Side-chain variants of a minibinder against a cyclophilin-like protein

The starting design was a 94-residue minibinder that laid one of its β-strands alongside a strand of the target, a cyclophilin-like domain-containing protein from Oscillibacter. All structures and outcomes described here were predicted by computation, and none was measured.

Target sequence: MANTTVLVKFPGQALCYMKVPTDRIEEIYESIAGLQSTEVDIFSLYRGFYYIPMDKNRGRKKLPANMTAYLVDSAGEMGVVDITGVFVICKLPKGLLHPMADMTPEDTEQVIKLLQN

Starting design: MRFTIDEVVVASEAGRSLTFPIAELLAAVEIVEAYVVFPGERRRAETPEELKRLARRRPDRLVFKLRLRDGRRVTYRIMEDEDGPWKIGLRFER

Predicted complex (target, then binder):
């Protein structure tokens, strides 16, 4: 049984590490929220790092404000997004269809630079 | 359909262009079909060159039907989210 360390951010709470009992991205909703879904909405945050909003109906709800993320594309351009509700940050160094790897303190240090309240 | 491409540059209605690295798709999967979706129209891309050309025309989304090496099928969508950045939608078939 594989376990993978991811980051979880609840609105109004500190960023925390969570071990999920999978390294397969398609199981993330079930592993964290108990939701039966194999359809994942995922966004690139930084090279090899992605974030996943945990509420798939976020565009139709008024969820609590959480964090602002600065998205950096491959050309170095930065976009800004305001994330609402719970989200997860995960590491997929080989890409989205490969196993997740553990978030380390060093990885966290890099991705925190892209986040603000 | 089987072809190799490294990246697709996608232009949006807001004038932003995002580069999506498709290399990880090609390393482990077969691209069975590729579609570019515009308002009121869906175009099947027959070659990587056609896919790249269509993607620059500000589509609503790109859709790839994939077959993984273990036989599973995945629909990989690249689309603009309601409030901002291009998102990747992954749907794993049973």
């Amino acid at each position: 049984m594989a376990n993978t360390t991811v980051l979880v951010k609840f609105p109004g709470q500190a960023l925390c590490y969570m071990k999920v009992p999978t390294d397969r991205i398609e199981e993330i909703y079930e592993s964290i929220a108990g939701l039966q879904s194999t359809e994942v909405d995922i966004f690139s945050l930084y090279r090899g790092f992605y974030y996943i909003p945990m509420d798939k109906n976020r565009g139709r709800k008024k969820l609590p404000a959480n964090m602002t993320a600065y998205l950096v594309d491959s050309a170095g351009e930065m976009g800004v997004v305001d994330i609402t509700g719970v989200f997860v940050i995960c590491k997929l160094p080989k890409g989205l269809l490969h196993p997740m790897a553990d978030m380390t303190p060093e990885d966290t240090e890099q991705v925190i630079k892209l986040l603000q309240n | 359909m089987r072809f190799t491409i490294d990246e697709v540059v996608v232009a949006s209605e807001a004038g932003r262009s995002l580069t999506f690295p498709i290399a990880e798709l090609l390393a482990a999967v077969e691209i069975v079909e590729a579609y570019v979706v515009f308002p009121g129209e869906r175009r099947r891309a027959e070659t990587p060159e056609e896919l790249k050309r269509l993607a620059r025309r500000r589509p609503d989304r790109l859709v790839f039907k994939l077959r993984l090496r273990d036989g599973r099928r995945v629909t990989y969508r690249i689309m603009e989210d309601e409030d901002g950045p291009w998102k990747i939608g992954l749907r794993f078939e049973r």

Binder residues Ile88, Leu90 and Phe92 formed backbone hydrogen bonds with target Ile42, Val40 and Thr38, respectively. At one end of this pairing the binder covered target Phe43, while toward the other its nonpolar side chains gathered around target Leu96 and Leu97 in a loop. Each mutation was made in the binder, on the best design so far, and judged against it.

V74K put a lysine in place of a strand valine that only grazed target Leu97. The design was predicted to bind worse, and it could not be placed on the target with confidence. A charged group was probably unwelcome so near the nonpolar leucine.

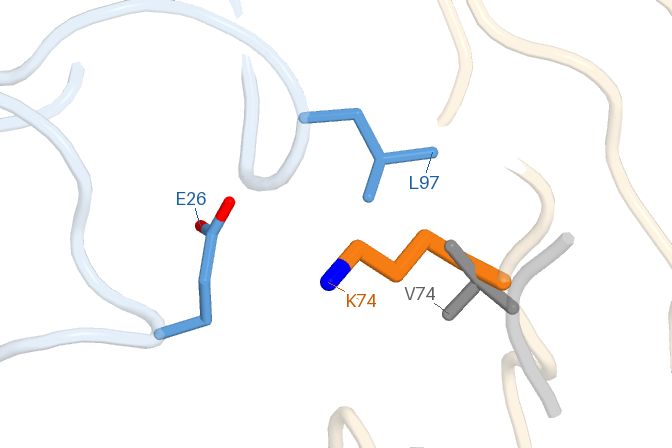
V74K is shown near target Glu26 and Leu97, with the old side chain in gray, the new one in orange and target residues in blue. Throughout, dashed lines are the polar contacts of just the one model drawn; the discussion ignores those that don't recur across predictions.

R72Y replaced a strand arginine that formed a salt bridge with target Glu26 and lay near the like charge of target Arg24. This design ranked lower. No reliable binding arrangement emerged, leaving it unclear whether the missing charge or the added ring was responsible.

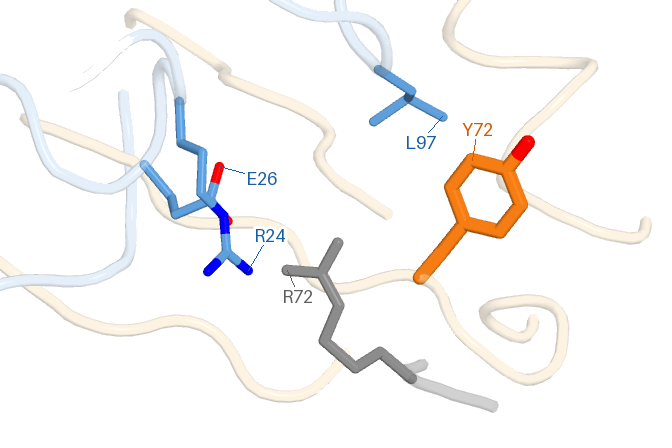
R72Y is laid onto the earlier design's pose, beside target Arg24, Glu26 and Leu97.

F92W enlarged the ring at the end of the pairing strand, where phenylalanine rested against target Ile25, Glu26 and Leu97. The ranking was essentially unchanged. Tryptophan kept the backbone pairing and the contacts with target Ile25 and Glu26, but neither it nor binder Leu25 packed against target Leu97. Its larger surface may have offset those losses.

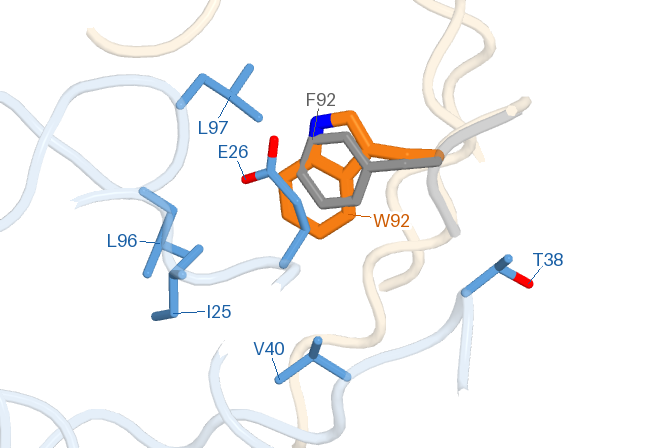
F92W is shown with target residues including Ile25, Glu26, Thr38 and Leu97.

I88W altered a residue of the pairing strand whose side chain lay against target Ile42 and Leu96. It came out behind in the prediction, without a dependable model of the complex. Tryptophan was plausibly too bulky for a site where the two backbones had to meet.

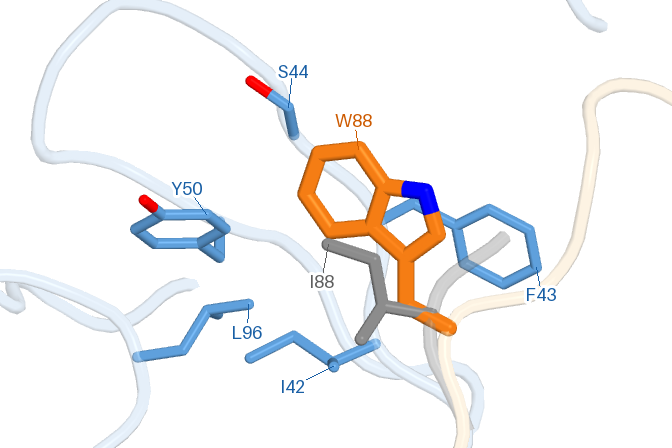
I88W appears among target Ile42, Phe43, Ser44, Tyr50 and Leu96.

L90M exchanged the leucine whose backbone bonded to target Val40 for methionine. The modelled interaction got weaker, and the binder's position became uncertain. Since both residues are nonpolar, the branched shape of leucine may have mattered.

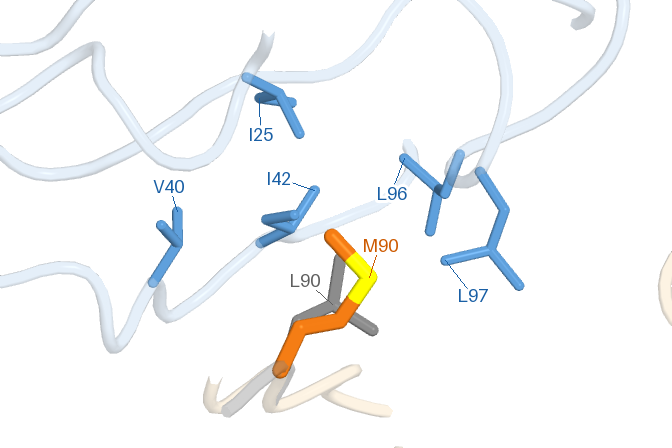
L90M is shown with target Ile25, Val40, Ile42, Leu96 and Leu97.

S17N changed a serine in the binder's second strand that had no consistent contact with the target. The design ranked level with the start. Asparagine only brushed target Asp73, while binder Arg91 gained contact with target Thr38 and binder Leu25 lost its packing against target Leu97. The new side chain was probably too peripheral to contribute.

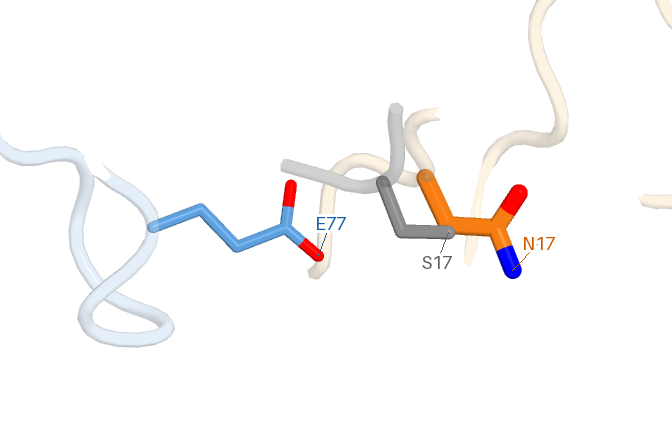
S17N is drawn with target Glu77.

L25V shortened a helix residue that leaned on target Leu97. Predicted binding stayed about the same, although valine scarcely reached that leucine. This suggested that the contact added little in the starting design.

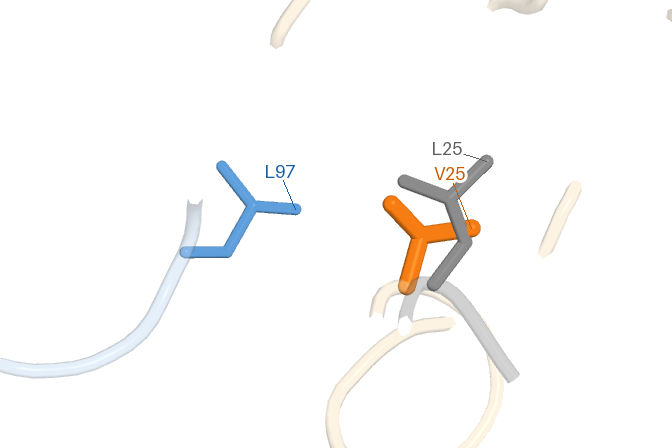
L25V is shown beside target Leu97.

P85I replaced the proline early in the pairing strand, which touched target Phe43, Leu71 and Val81. The design came out neither ahead nor behind. Isoleucine retained the contacts with target Phe43 and Val81 but not Leu71, and binder Phe92 lost its packing against target Ile25. Either nonpolar residue seemed able to cover this patch.

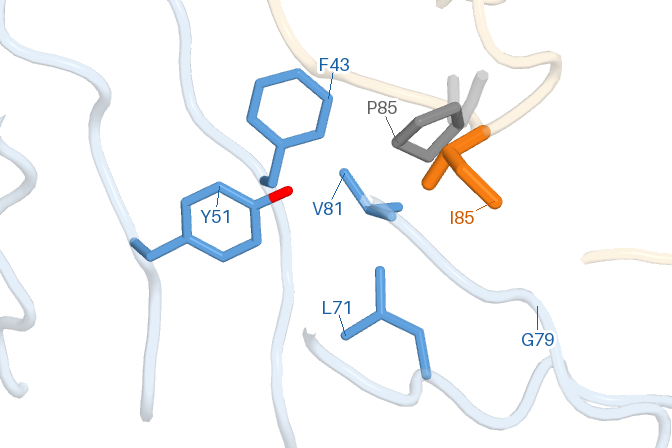
P85I appears with target residues including Phe43, Leu71 and Val81.

L90E introduced an acidic side chain at the leucine paired with target Val40. It was predicted to bind worse and yielded no trustworthy placement. A carboxylate would probably be costly to remove from water in these largely nonpolar surroundings.

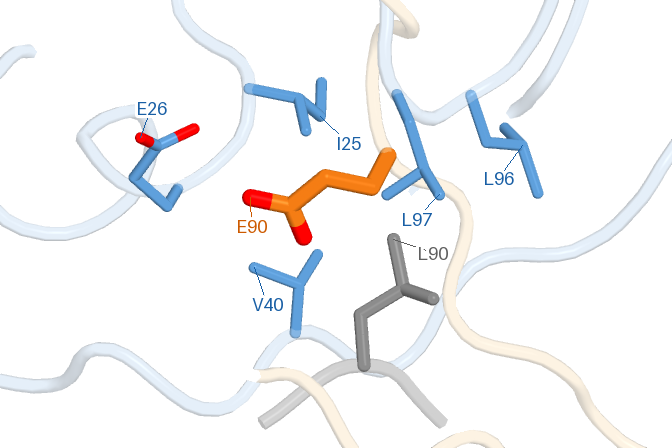
L90E is overlaid on the earlier design's pose, with target Ile25, Glu26, Val40, Leu96 and Leu97.

L90Y put an aromatic ring at the same position opposite target Val40. The design ranked lower, and its binding geometry was unresolved. Together with methionine and glutamate, tyrosine pointed to a site that required both the shape and the nonpolar character of leucine.

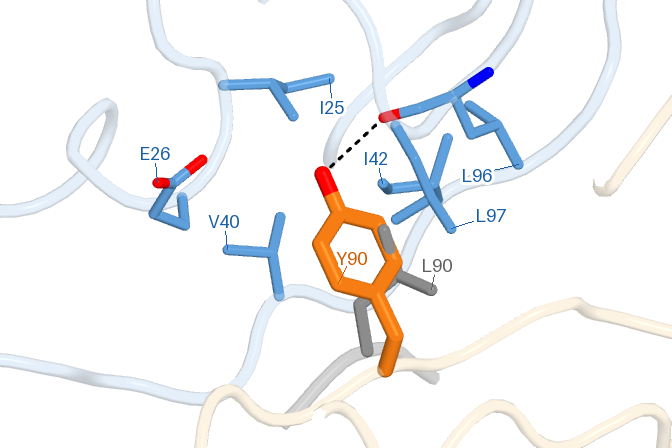
L90Y is shown among target residues including Val40, Ile42, Leu96 and Leu97.

R16A trimmed an arginine in the second strand that made no lasting contact with the target. The prediction hardly moved. Alanine made none either, so the side chain appeared dispensable here. Elsewhere, the backbone of binder Ala27 gained a hydrogen bond to target His98, and binder Leu25 no longer packed against target Leu97.

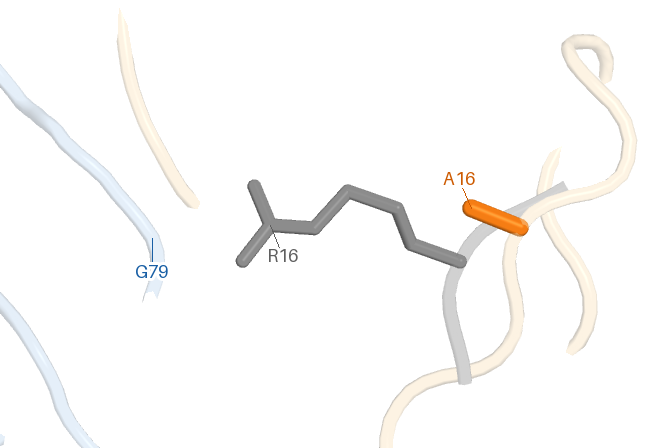
R16A is drawn with target Gly79.

R91L substituted leucine for an arginine of the pairing strand that lay against target Glu39. The modelled interaction was about as strong as before. Leucine touched both Thr38 and Glu39 of the target, while binder Leu25 lost its hold on target Leu97. The arginine had probably contributed through packing more than through charge.

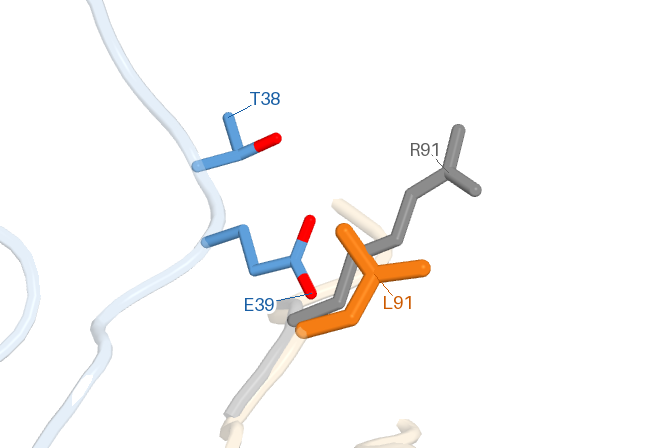
R91L is shown beside target Thr38 and Glu39.

G89R added a long, basic side chain in the middle of the pairing strand, where glycine had made only glancing contact with target Val40 and Asp41. This design was predicted to bind far better and became the best design so far. Arginine packed against target Glu39 and formed salt bridges with both Glu39 and Asp41, which, being two residues apart, project from the same face of their strand. Binder Asp81 now lay near the like charge of target Asp41, and binder Phe92 lost its packing against target Ile25. Charge pairing likely outweighed these costs, and replacing a flexible glycine may also have steadied the strand.

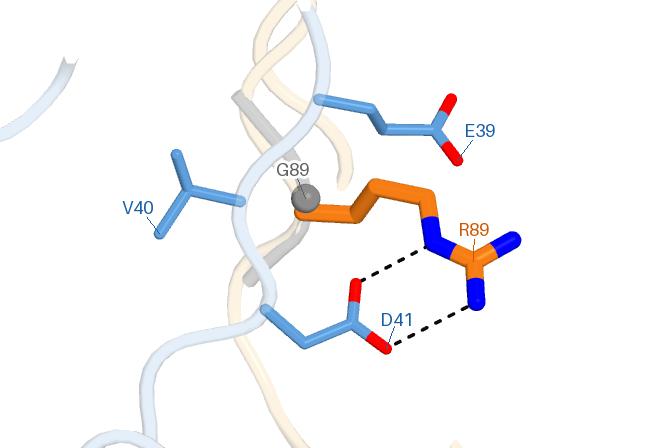
G89R is shown with target Glu39, Val40 and Asp41.

Y76L, made on the G89R design, replaced a strand tyrosine that pressed against target Leu96. It ranked far higher, and G89R+Y76L was carried forward. Leucine itself hardly touched target Leu96, but binder Leu25 gained a backbone hydrogen bond with that residue and packed against target Tyr50, while binder Glu24 formed a salt bridge with target Arg47. Contacts of binder Arg16, Ser17 and Ala28 with target Asp73, Ser74 and His98, respectively, were lost. The benefit was probably indirect, with the smaller side chain letting the binder's helix settle against the target.

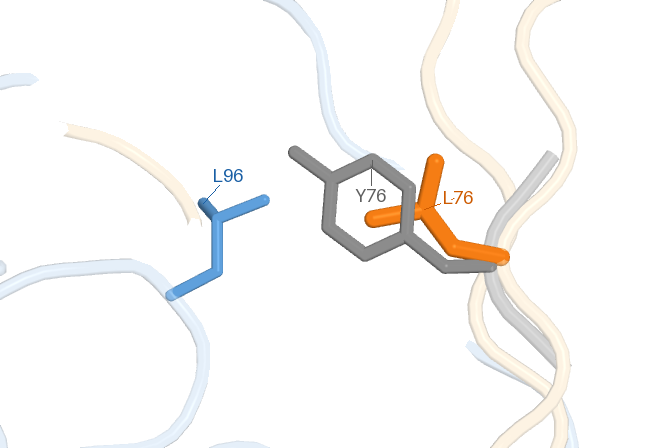
Y76L is shown next to target Leu96.

V74L lengthened the valine that, in G89R+Y76L, sat against target Leu97. The design came out behind in the prediction. Leucine kept that contact and binder Leu90 gained packing against target Val40, so the contacts did not explain the result. Valine's greater preference for β-strands could account for both this outcome and that of V74K.

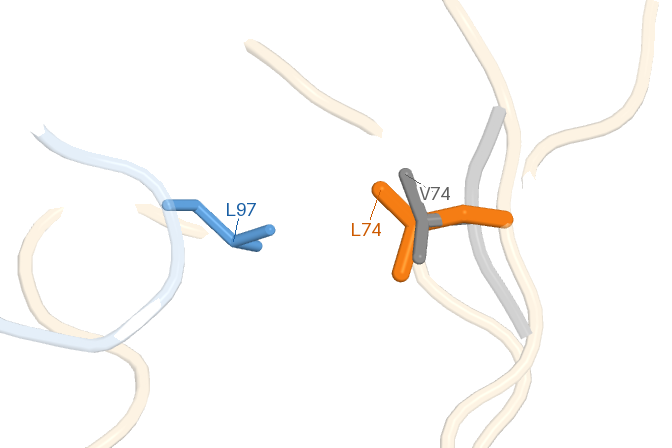
V74L is drawn with target Leu97.

K87G removed a side chain of the pairing strand that lay against target Asp41 and Phe43, formed a salt bridge with that aspartate and approached the like charge of target Arg58. The modelled interaction got weaker. Glycine only skimmed target Ile42 and Phe43, and binder Ile88 took over from binder Leu90 in packing against target Ile42. Losing the salt bridge and the lysine's packing was the likely cause.

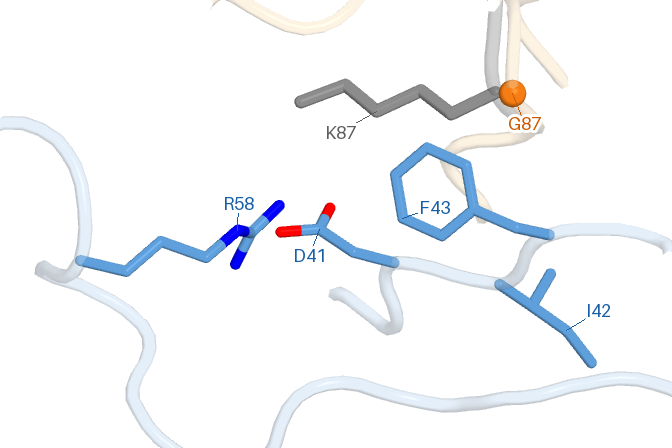
K87G appears with target Asp41, Ile42, Phe43 and Arg58.

R72I placed a β-branched residue where arginine still paired with target Glu26, close to target Arg24. It ranked about the same as the best design so far and was not kept. Isoleucine had no persistent target contact, while binder Pro21 came to touch target Ser74. The salt bridge thus seemed dispensable, and the R72Y result may have reflected the tyrosine itself or the different parent design.

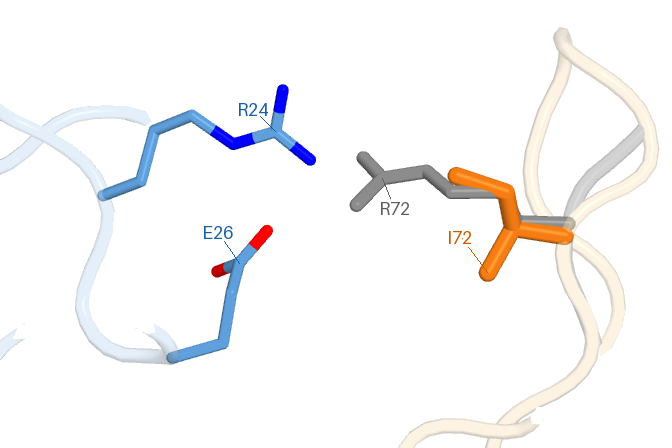
R72I is shown near target Arg24 and Glu26.

K87N put a short, neutral amide in place of the lysine that bridged to target Asp41 and lay along target Phe43. The design was predicted to bind far worse. Asparagine still met target Phe43 but lost Asp41, and binder Ile88 gained packing against target Ile42. This again suggested a need for a long, positive side chain, although the contacts did not explain why asparagine cost more than glycine.

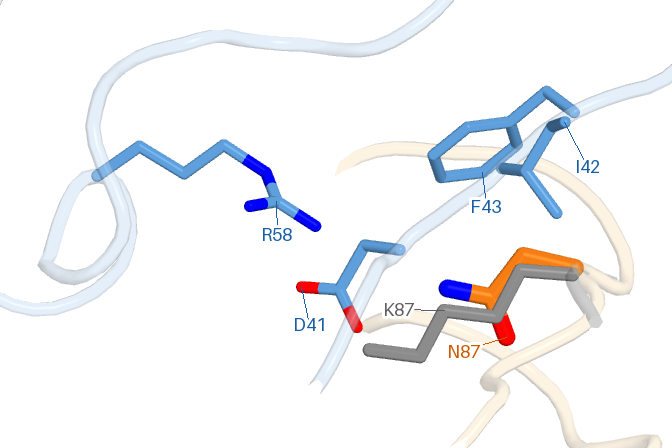
K87N is drawn with target Asp41, Ile42, Phe43 and Arg58.

R89E reversed the charge of the arginine that, in the best design so far, formed a salt bridge with target Asp41. It ranked far lower. Glutamate lay close to target Glu39 and Asp41, and repulsion among these acids probably outweighed new packing of binder Ile88 and Phe92 against target Ile42 and Ile25, respectively.

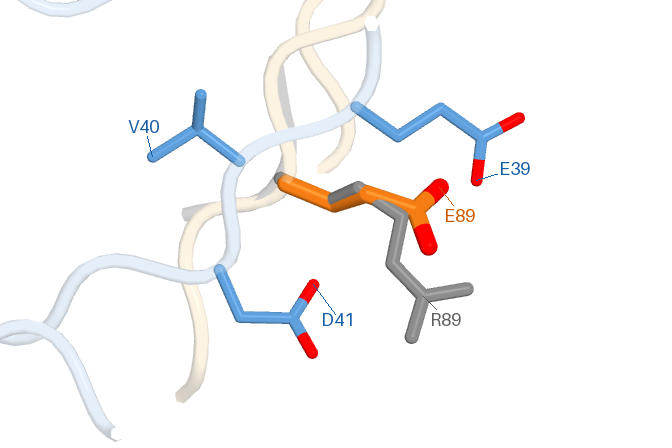
R89E is shown with target Glu39, Val40 and Asp41.

The best design overall was G89R+Y76L, which was predicted to bind far better than the start and had a confidently modelled interface.

Final design: MRFTIDEVVVASEAGRSLTFPIAELLAAVEIVEAYVVFPGERRRAETPEELKRLARRRPDRLVFKLRLRDGRRVTLRIMEDEDGPWKIRLRFER

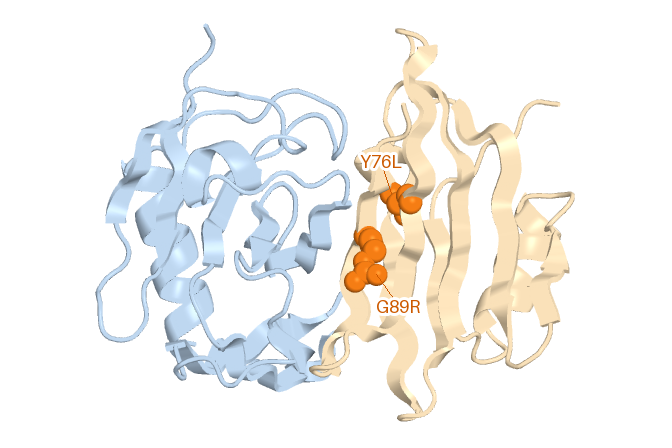
The whole final complex is shown with the target in pale blue, the binder in pale orange and the side chains that differ from the start as orange spheres.

The predictions favored a binder that paired its backbone with target Thr38, Val40 and Ile42 and presented long, positive side chains to the acidic face of that strand. Binder Lys87 and Arg89 filled this role, both forming salt bridges with target Asp41 in the final design. Branched, nonpolar residues were preferred nearby, namely binder Ile88, Leu90 and Val74, set against target Ile42, Leu96 and Leu97. Leucine was favored over tyrosine at binder position 76, apparently leaving room for the helix to engage target Arg47, Tyr50 and Leu96.

Binder positions 16, 17, 25, 85, 91 and 92 each tolerated the one substitution tried, and position 72 accepted isoleucine in the improved design but not tyrosine in the starting one. The predictions argued against an acid or glycine at binder position 89, a short neutral residue at 87, tryptophan at 88, lysine or leucine at 74, and methionine, glutamate or tyrosine at 90.